Interviewer: A phenylalanine between two prolines marks a loop on our target, large ribosomal subunit protein eL30 from Methanococcus maripaludis.

The target sequence is: MRRRSSMDINRAIRVAVDTGNVVLGTKQAIKNIKHGEGQLVIIADNCAKDVREDIFYYTQLSETPVYTHQATSIELGAICGKPFPVSALLVLEPGNSAILNVNNEE

The starting minibinder, of 73 residues, is: MSREEYKEFLRRQIRYFEGVLALTKAKKAENEIEAKEAGGKDPPAYEDKGMMYEEQIEDIEYSIKEAKEELAQ

This is the structural model for those sequences.
């Protein structure tokens, strides 16, 4: 059953992309996480298992939160306003978004 | 959505992403030219953009592959 949340996650992601600092892409996200940068990783629902396992490995070491969003990589790309699929993204700065609170409602 | 409507949706998605793929490859090639024209500068920004484009290309190719496999069912 879907929880009643006060956050529109899709809009929060888009506001973070538009007003904050967001790194799009799995390889770019992992690179930044390895350097201790980033505040939240968001992954697509269809993110490949080996990629998801790599993300969890590095985010566990860096203590970076991870949120699995109910969206395919194509949908997540569109949410970010991009013509390409996005399997994972890293929020460096949330800007005007409340995206860093996404796990508080779970 | 009927099966034929869904298959036509997949065909349109493939055509769309084939166009995005071609554009992204052109952007990657332009970044490589700009990096070379920058000369003796050491441009981490060009390297980061190259990696970004390579990942975008891989993801687009994967999405096309999945759509084509679904059409073949």
């Amino acid at each position: 059953m879907r929880r009643r949340s006060s956050m529109d996650i899709n809009r929060a992601i888009r506001v973070a992309v538009d007003t904050g600092n967001v790194v799009l892409g799995t390889k770019q996200a992992i690179k930044n996480i390895k350097h201790g940068e980033g505040q939240l990783v968001i992954i697509a629902d269809n993110c490949a298992k080996d990629v998801r396992e790599d993300i969890f490995y590095y985010t566990q070491l860096s203590e970076t939160p991870v949120y699995t969003h109910q969206a395919t990589s194509i949908e997540l790309g569109a949410i970010c306003g991009k013509p390409f699929p996005v399997s994972a993204l890293l929020v460096l700065e949330p800007g005007n978004s409340a995206i860093l609170n996404v796990n508080n409602e779970e | 959505m009927s099966r034929e409507e869904y298959k036509e949706f997949l065909r349109r998605q493939i055509r769309y992403f084939e166009g995005v793929l071609a554009l992204t490859k052109a952007k990657k090639a332009e970044n490589e030219i700009e990096a070379k024209e920058a000369g003796g500068k050491d441009p981490p920004a060009y390297e980061d953009k190259g990696m970004m484009y390579e990942e975008q290309i891989e993801d687009i190719e994967y999405s096309i592959k999945e759509a084509k496999e679904e059409l073949a069912q």

How do they meet?

Designer: Every structure and binding effect described here is computed, not measured. That phenylalanine, target F84, lies against Q56 and I60 of the binder's second helix. Along the same helix, E55 hydrogen-bonds to the backbone of target T26, K27 and Q28, while D48 and E58 form salt bridges with target K31 and K27, respectively. The first helix sets F17 against target I74 and P85.

Interviewer: What does Y16->H do in the binder's first helix?

Designer: Predicted binding is reduced. Y16 only grazes target P83, and the histidine variant cannot be placed reliably, so the contacts do not explain the loss. The start remains the incumbent, the best design so far, on which each trial builds.

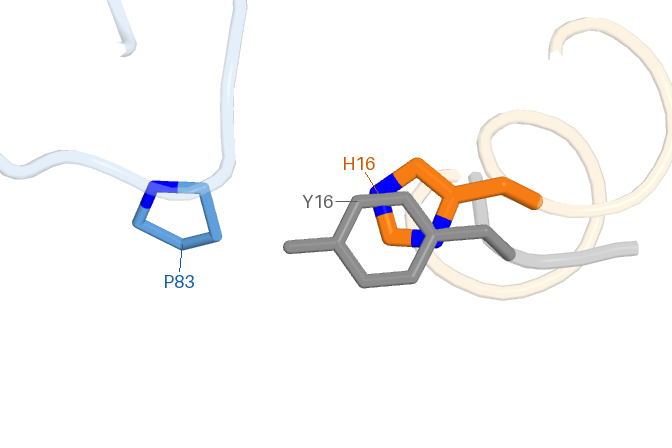
Y16->H near target P83, with the old side chain gray, the new one orange and target residues blue. Throughout, dashed lines are the polar contacts of just the one model drawn; the text follows the consensus of the predictions, so the two can differ.

Interviewer: And M51->Y, in the second helix?

Designer: The variant is predicted to bind much more weakly. Methionine rests against target Q28 and K31, whereas tyrosine yields no dependable complex. A rigid ring may fit poorly where a flexible chain lies.

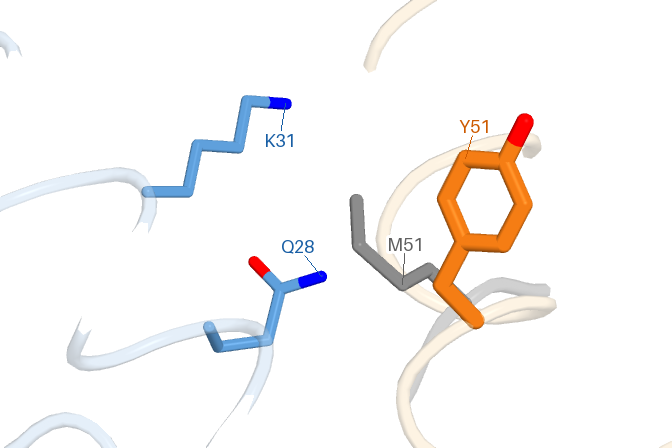
M51->Y beside target Q28 and K31.

Interviewer: What about M51->R?

Designer: Predicted binding is again greatly reduced, and the placement is uncertain. Arginine is flexible, but would bring positive charge near target K31, which may repel it. Methionine stays.

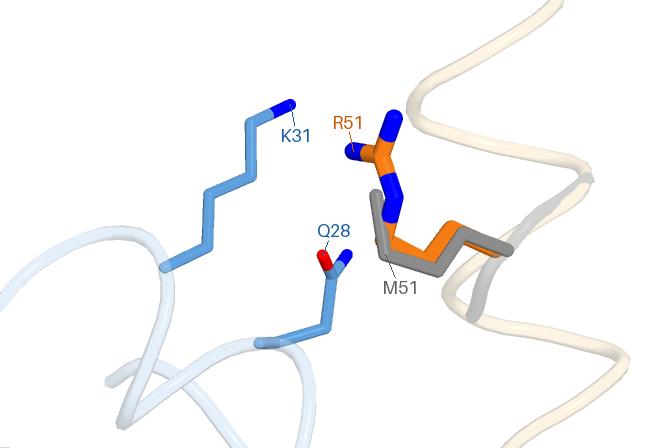
M51->R laid onto the earlier design's pose, with target Q28 and K31.

Interviewer: How does A67->L fare, near that helix's end?

Designer: It is predicted to bind more tightly and becomes the incumbent. Alanine has no lasting contact, while leucine reaches target I74, plausibly burying more nonpolar surface. Binder Y62 also gains contact with target A48, and binder S63 with target S73 and P85, although binder D59 leaves that proline.

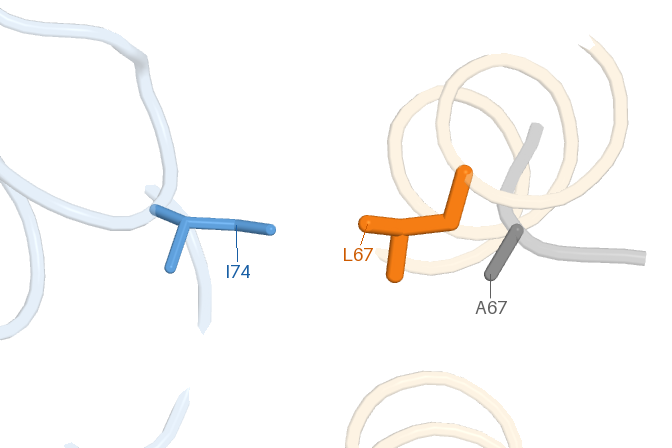
A67->L beside target I74.

Interviewer: One turn back, what comes of S63->T?

Designer: Predicted binding is reduced. Serine hydrogen-bonds to target S73 and touches I74 and P85; threonine keeps only I74. Binder Y62 and E66 also lose their hydrogen bonds to target N46. The added methyl may crowd this stretch out of position.

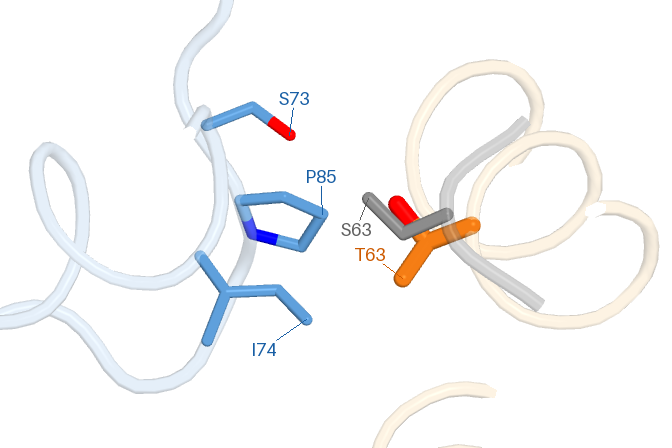
S63->T among target S73, I74 and P85.

Interviewer: What happens with V20->M, in the first helix?

Designer: This variant is predicted to bind far more weakly. Valine just brushes target P83 and F84, and with methionine there is no trustworthy arrangement to inspect, leaving the cause unclear.

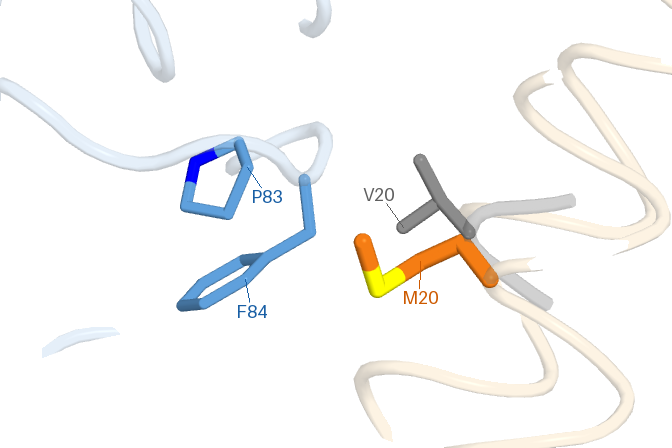
V20->M near target P83 and F84.

Interviewer: And M51->A?

Designer: Predicted binding is sharply reduced. The incumbent's methionine leans on target Q28, and the alanine variant has no reliable placement. With tyrosine and arginine also disfavored, I infer that this spot suits a long, flexible, uncharged chain.

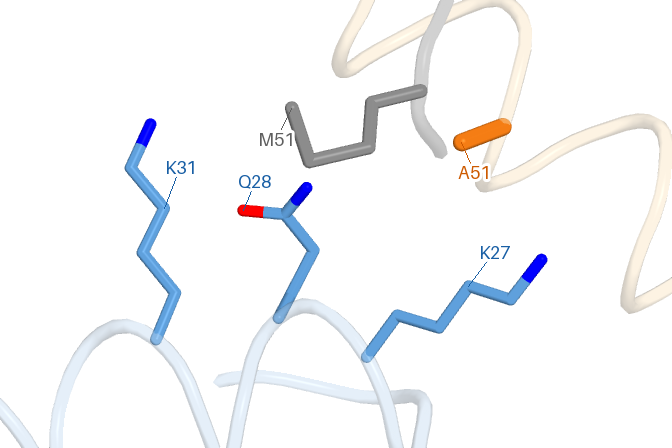
M51->A with target K27, Q28 and K31.

Interviewer: What does the neighboring substitution M52->S do?

Designer: It is predicted to bind much more weakly. M52 hardly meets target Q28, and the serine variant's position is unresolved, so contacts cannot account for so large an effect. Serine's lower helix propensity might contribute.

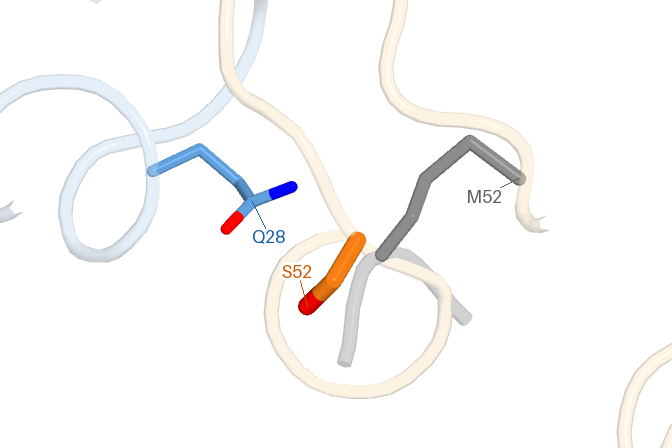
M52->S laid onto the earlier design's pose, with target Q28.

Interviewer: How about I60->T, midway along the second helix?

Designer: Predicted binding is improved, and T60 joins L67 in the incumbent. Isoleucine touches target F84 and P85, threonine only P85. However, binder D59 regains that proline and hydrogen-bonds to the backbone of target S87, while binder M51 reaches target K27. A smaller side chain may let its neighbors settle closer.

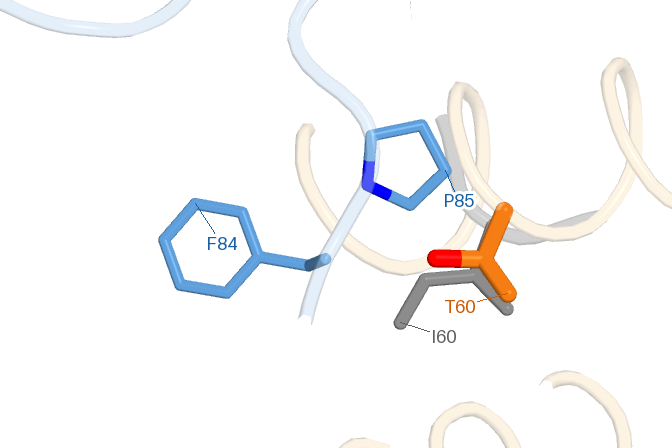
I60->T beside target F84 and P85.

Interviewer: What follows from D59->L?

Designer: The design is predicted to bind more weakly. Aspartate hydrogen-bonds to both the backbone and side chain of target S87. Leucine lies against target P85 and S87 but cannot make those bonds, which probably explains the loss. Binder M51 and E55 also lose contacts with target Q28.

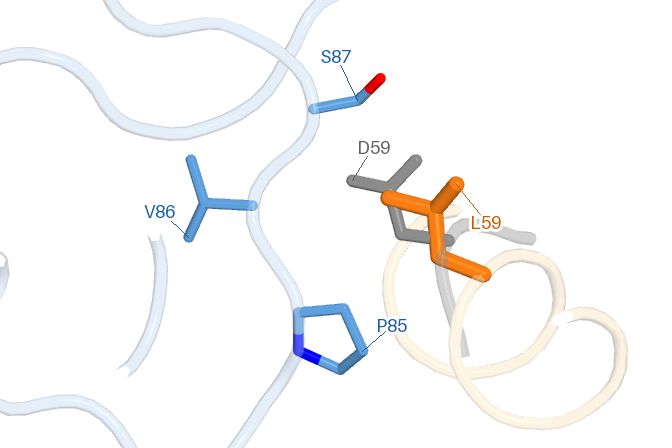
D59->L with target P85, V86 and S87.

Interviewer: And E58->H, next door?

Designer: Predicted binding is essentially unchanged, so E58 stays. Its salt bridge with target K27 gives way to a glancing contact between histidine and target V51, suggesting that this charge pair adds little.

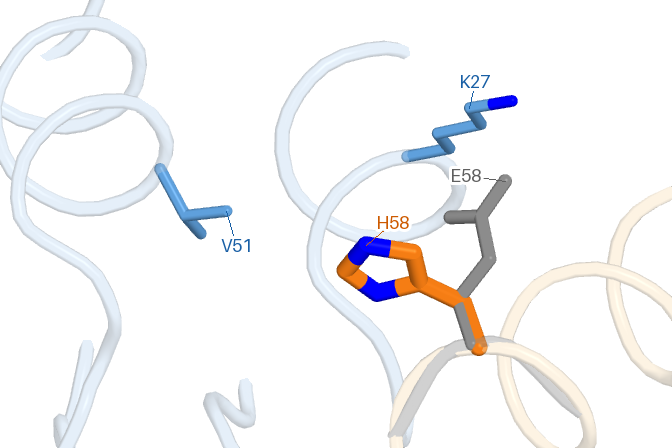
E58->H with target K27 and V51.

Interviewer: What does the E55->D trial show?

Designer: Predicted binding is greatly improved, and D55 enters the incumbent. Like glutamate, aspartate nestles against target G25, T26 and K27 and hydrogen-bonds to the backbone of T26, K27 and Q28. It adds a bond to the Q28 side chain, while binder D59 gains contact with target V86. Backbone amides at the start of a helix welcome a carboxylate, and the shorter chain may hold it there with less flexibility to lose.

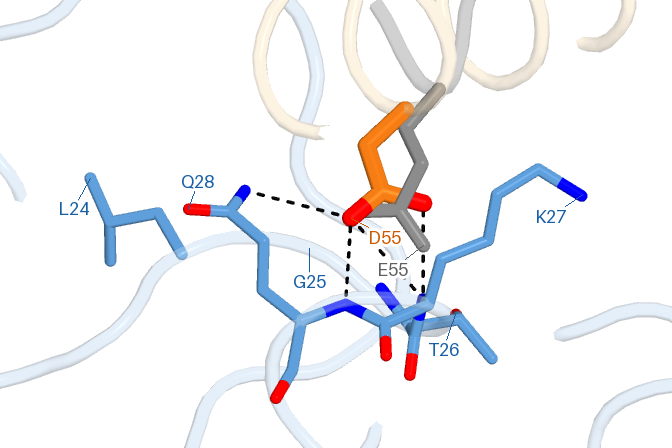
E55->D with target L24, G25, T26, K27 and Q28.

Interviewer: How does S63->A compare with that incumbent?

Designer: Predicted binding is about the same, and serine is retained. Alanine gives up the hydrogen bond to target S73 but still touches I74 and P85. That suggests threonine's earlier penalty comes from its bulk more than from the missing bond.

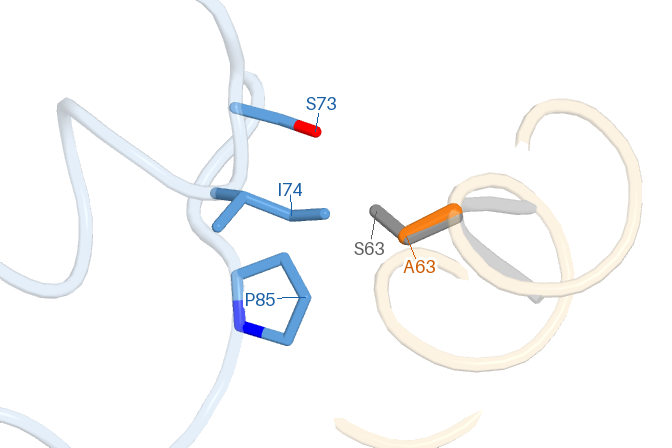
S63->A among target S73, I74 and P85.

Interviewer: And E66->Q, a turn farther along?

Designer: Predicted binding is effectively unchanged, so E66 remains. Either side chain hydrogen-bonds to target N46, although binder Y62 no longer nestles against that residue in the variant. The charge appears dispensable.

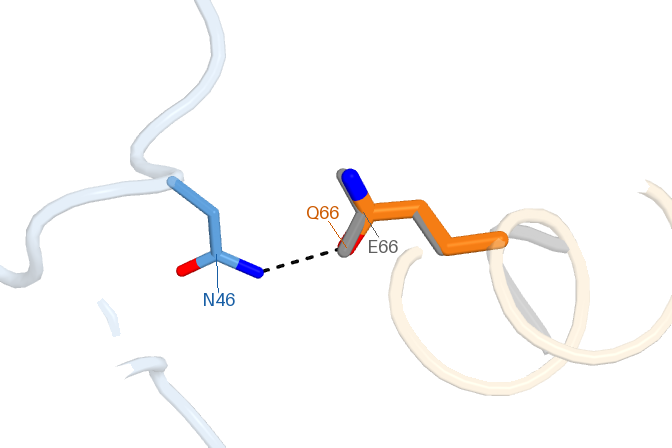
E66->Q beside target N46.

Interviewer: What about F17->Y, in the first helix?

Designer: It is predicted to bind about as tightly, and is not carried forward. Both rings cover target I74 and P85, with no evident gain from the hydroxyl.

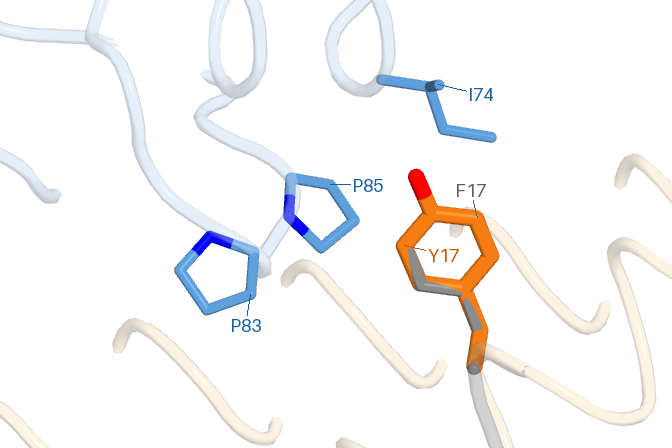
F17->Y with target I74, P83 and P85.

Interviewer: What does D59->R do?

Designer: Predicted binding is greatly reduced. Aspartate now fits against target P85, V86 and S87 while hydrogen-bonding to S87. The arginine variant gives no credible complex, perhaps because a long, positive side chain cannot replace a compact hydrogen-bond acceptor.

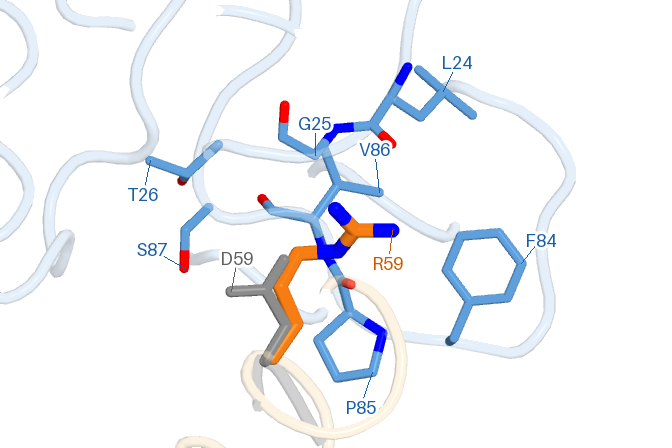
D59->R laid onto the earlier design's pose, with target L24 to T26 and F84 to S87.

Interviewer: And D59->L, now with D55 present?

Designer: It is predicted to bind far more weakly, a larger penalty than before. Leucine again removes the group that bonds to target S87, and this time the binder cannot be positioned with confidence. The fit around binder D55 may leave less room to adjust.

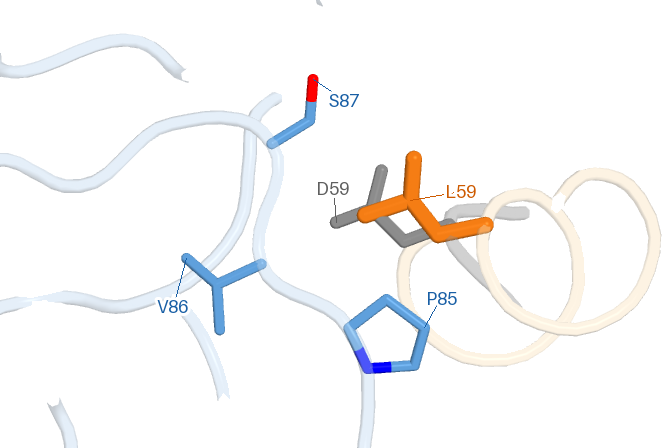
D59->L beside target P85, V86 and S87.

Interviewer: How does V20->M fare on this incumbent?

Designer: Predicted binding is roughly unchanged, so valine stays. Valine now rests on target F84; methionine touches both P83 and F84, while binder T60 loses target P85. The same substitution is very costly without T60 and D55, so its effect seems to depend on the surrounding interface.

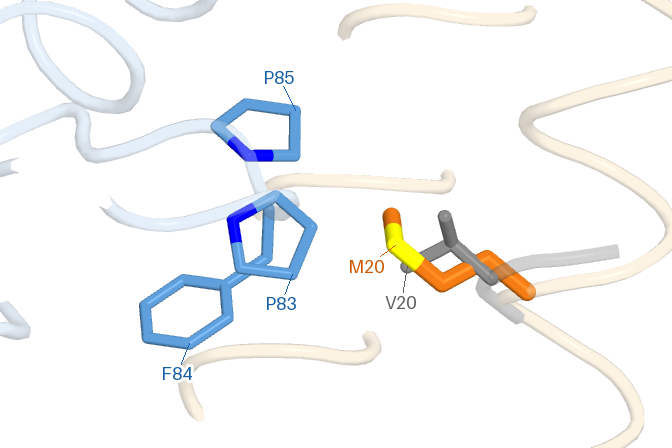
V20->M with target P83, F84 and P85.

Interviewer: Which design is best overall?

Designer: The one carrying A67->L, I60->T and E55->D. It is predicted to bind much more tightly than the start, with a confidently modelled interface.

Its sequence is: MSREEYKEFLRRQIRYFEGVLALTKAKKAENEIEAKEAGGKDPPAYEDKGMMYEDQIEDTEYSIKELKEELAQ

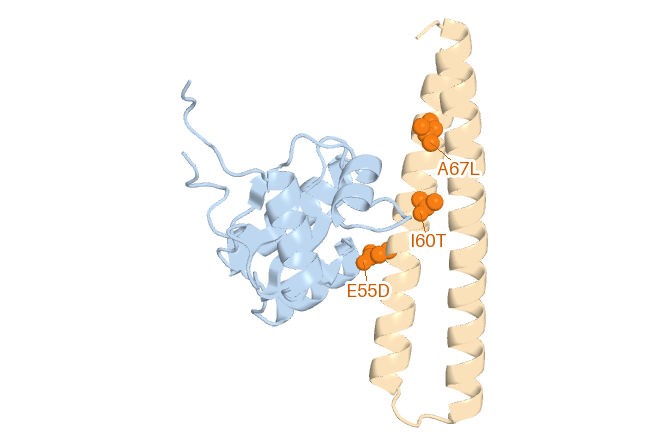
The final complex, with the target pale blue, the binder pale orange and the substituted side chains D55, T60 and L67 as orange spheres.

Interviewer: What does this target want from a binder?

Designer: The predictions favor two aspartates on one helix face: binder D55 at the backbone of target T26 to Q28, and binder D59 at target S87. Around them, they favor methionines at binder positions 51 and 52 near target Q28, threonine over isoleucine at 60 beside target P85, and leucine at 67 against target I74. Position 63 suits a small side chain, and either tested ring serves at 17. The charges at 58 and 66 appear individually optional.

They disfavor leucine or arginine at binder position 59, threonine at 63, histidine at 16, serine at 52, and aromatic, positive or tiny replacements at 51. Methionine at 20 is at best neutral.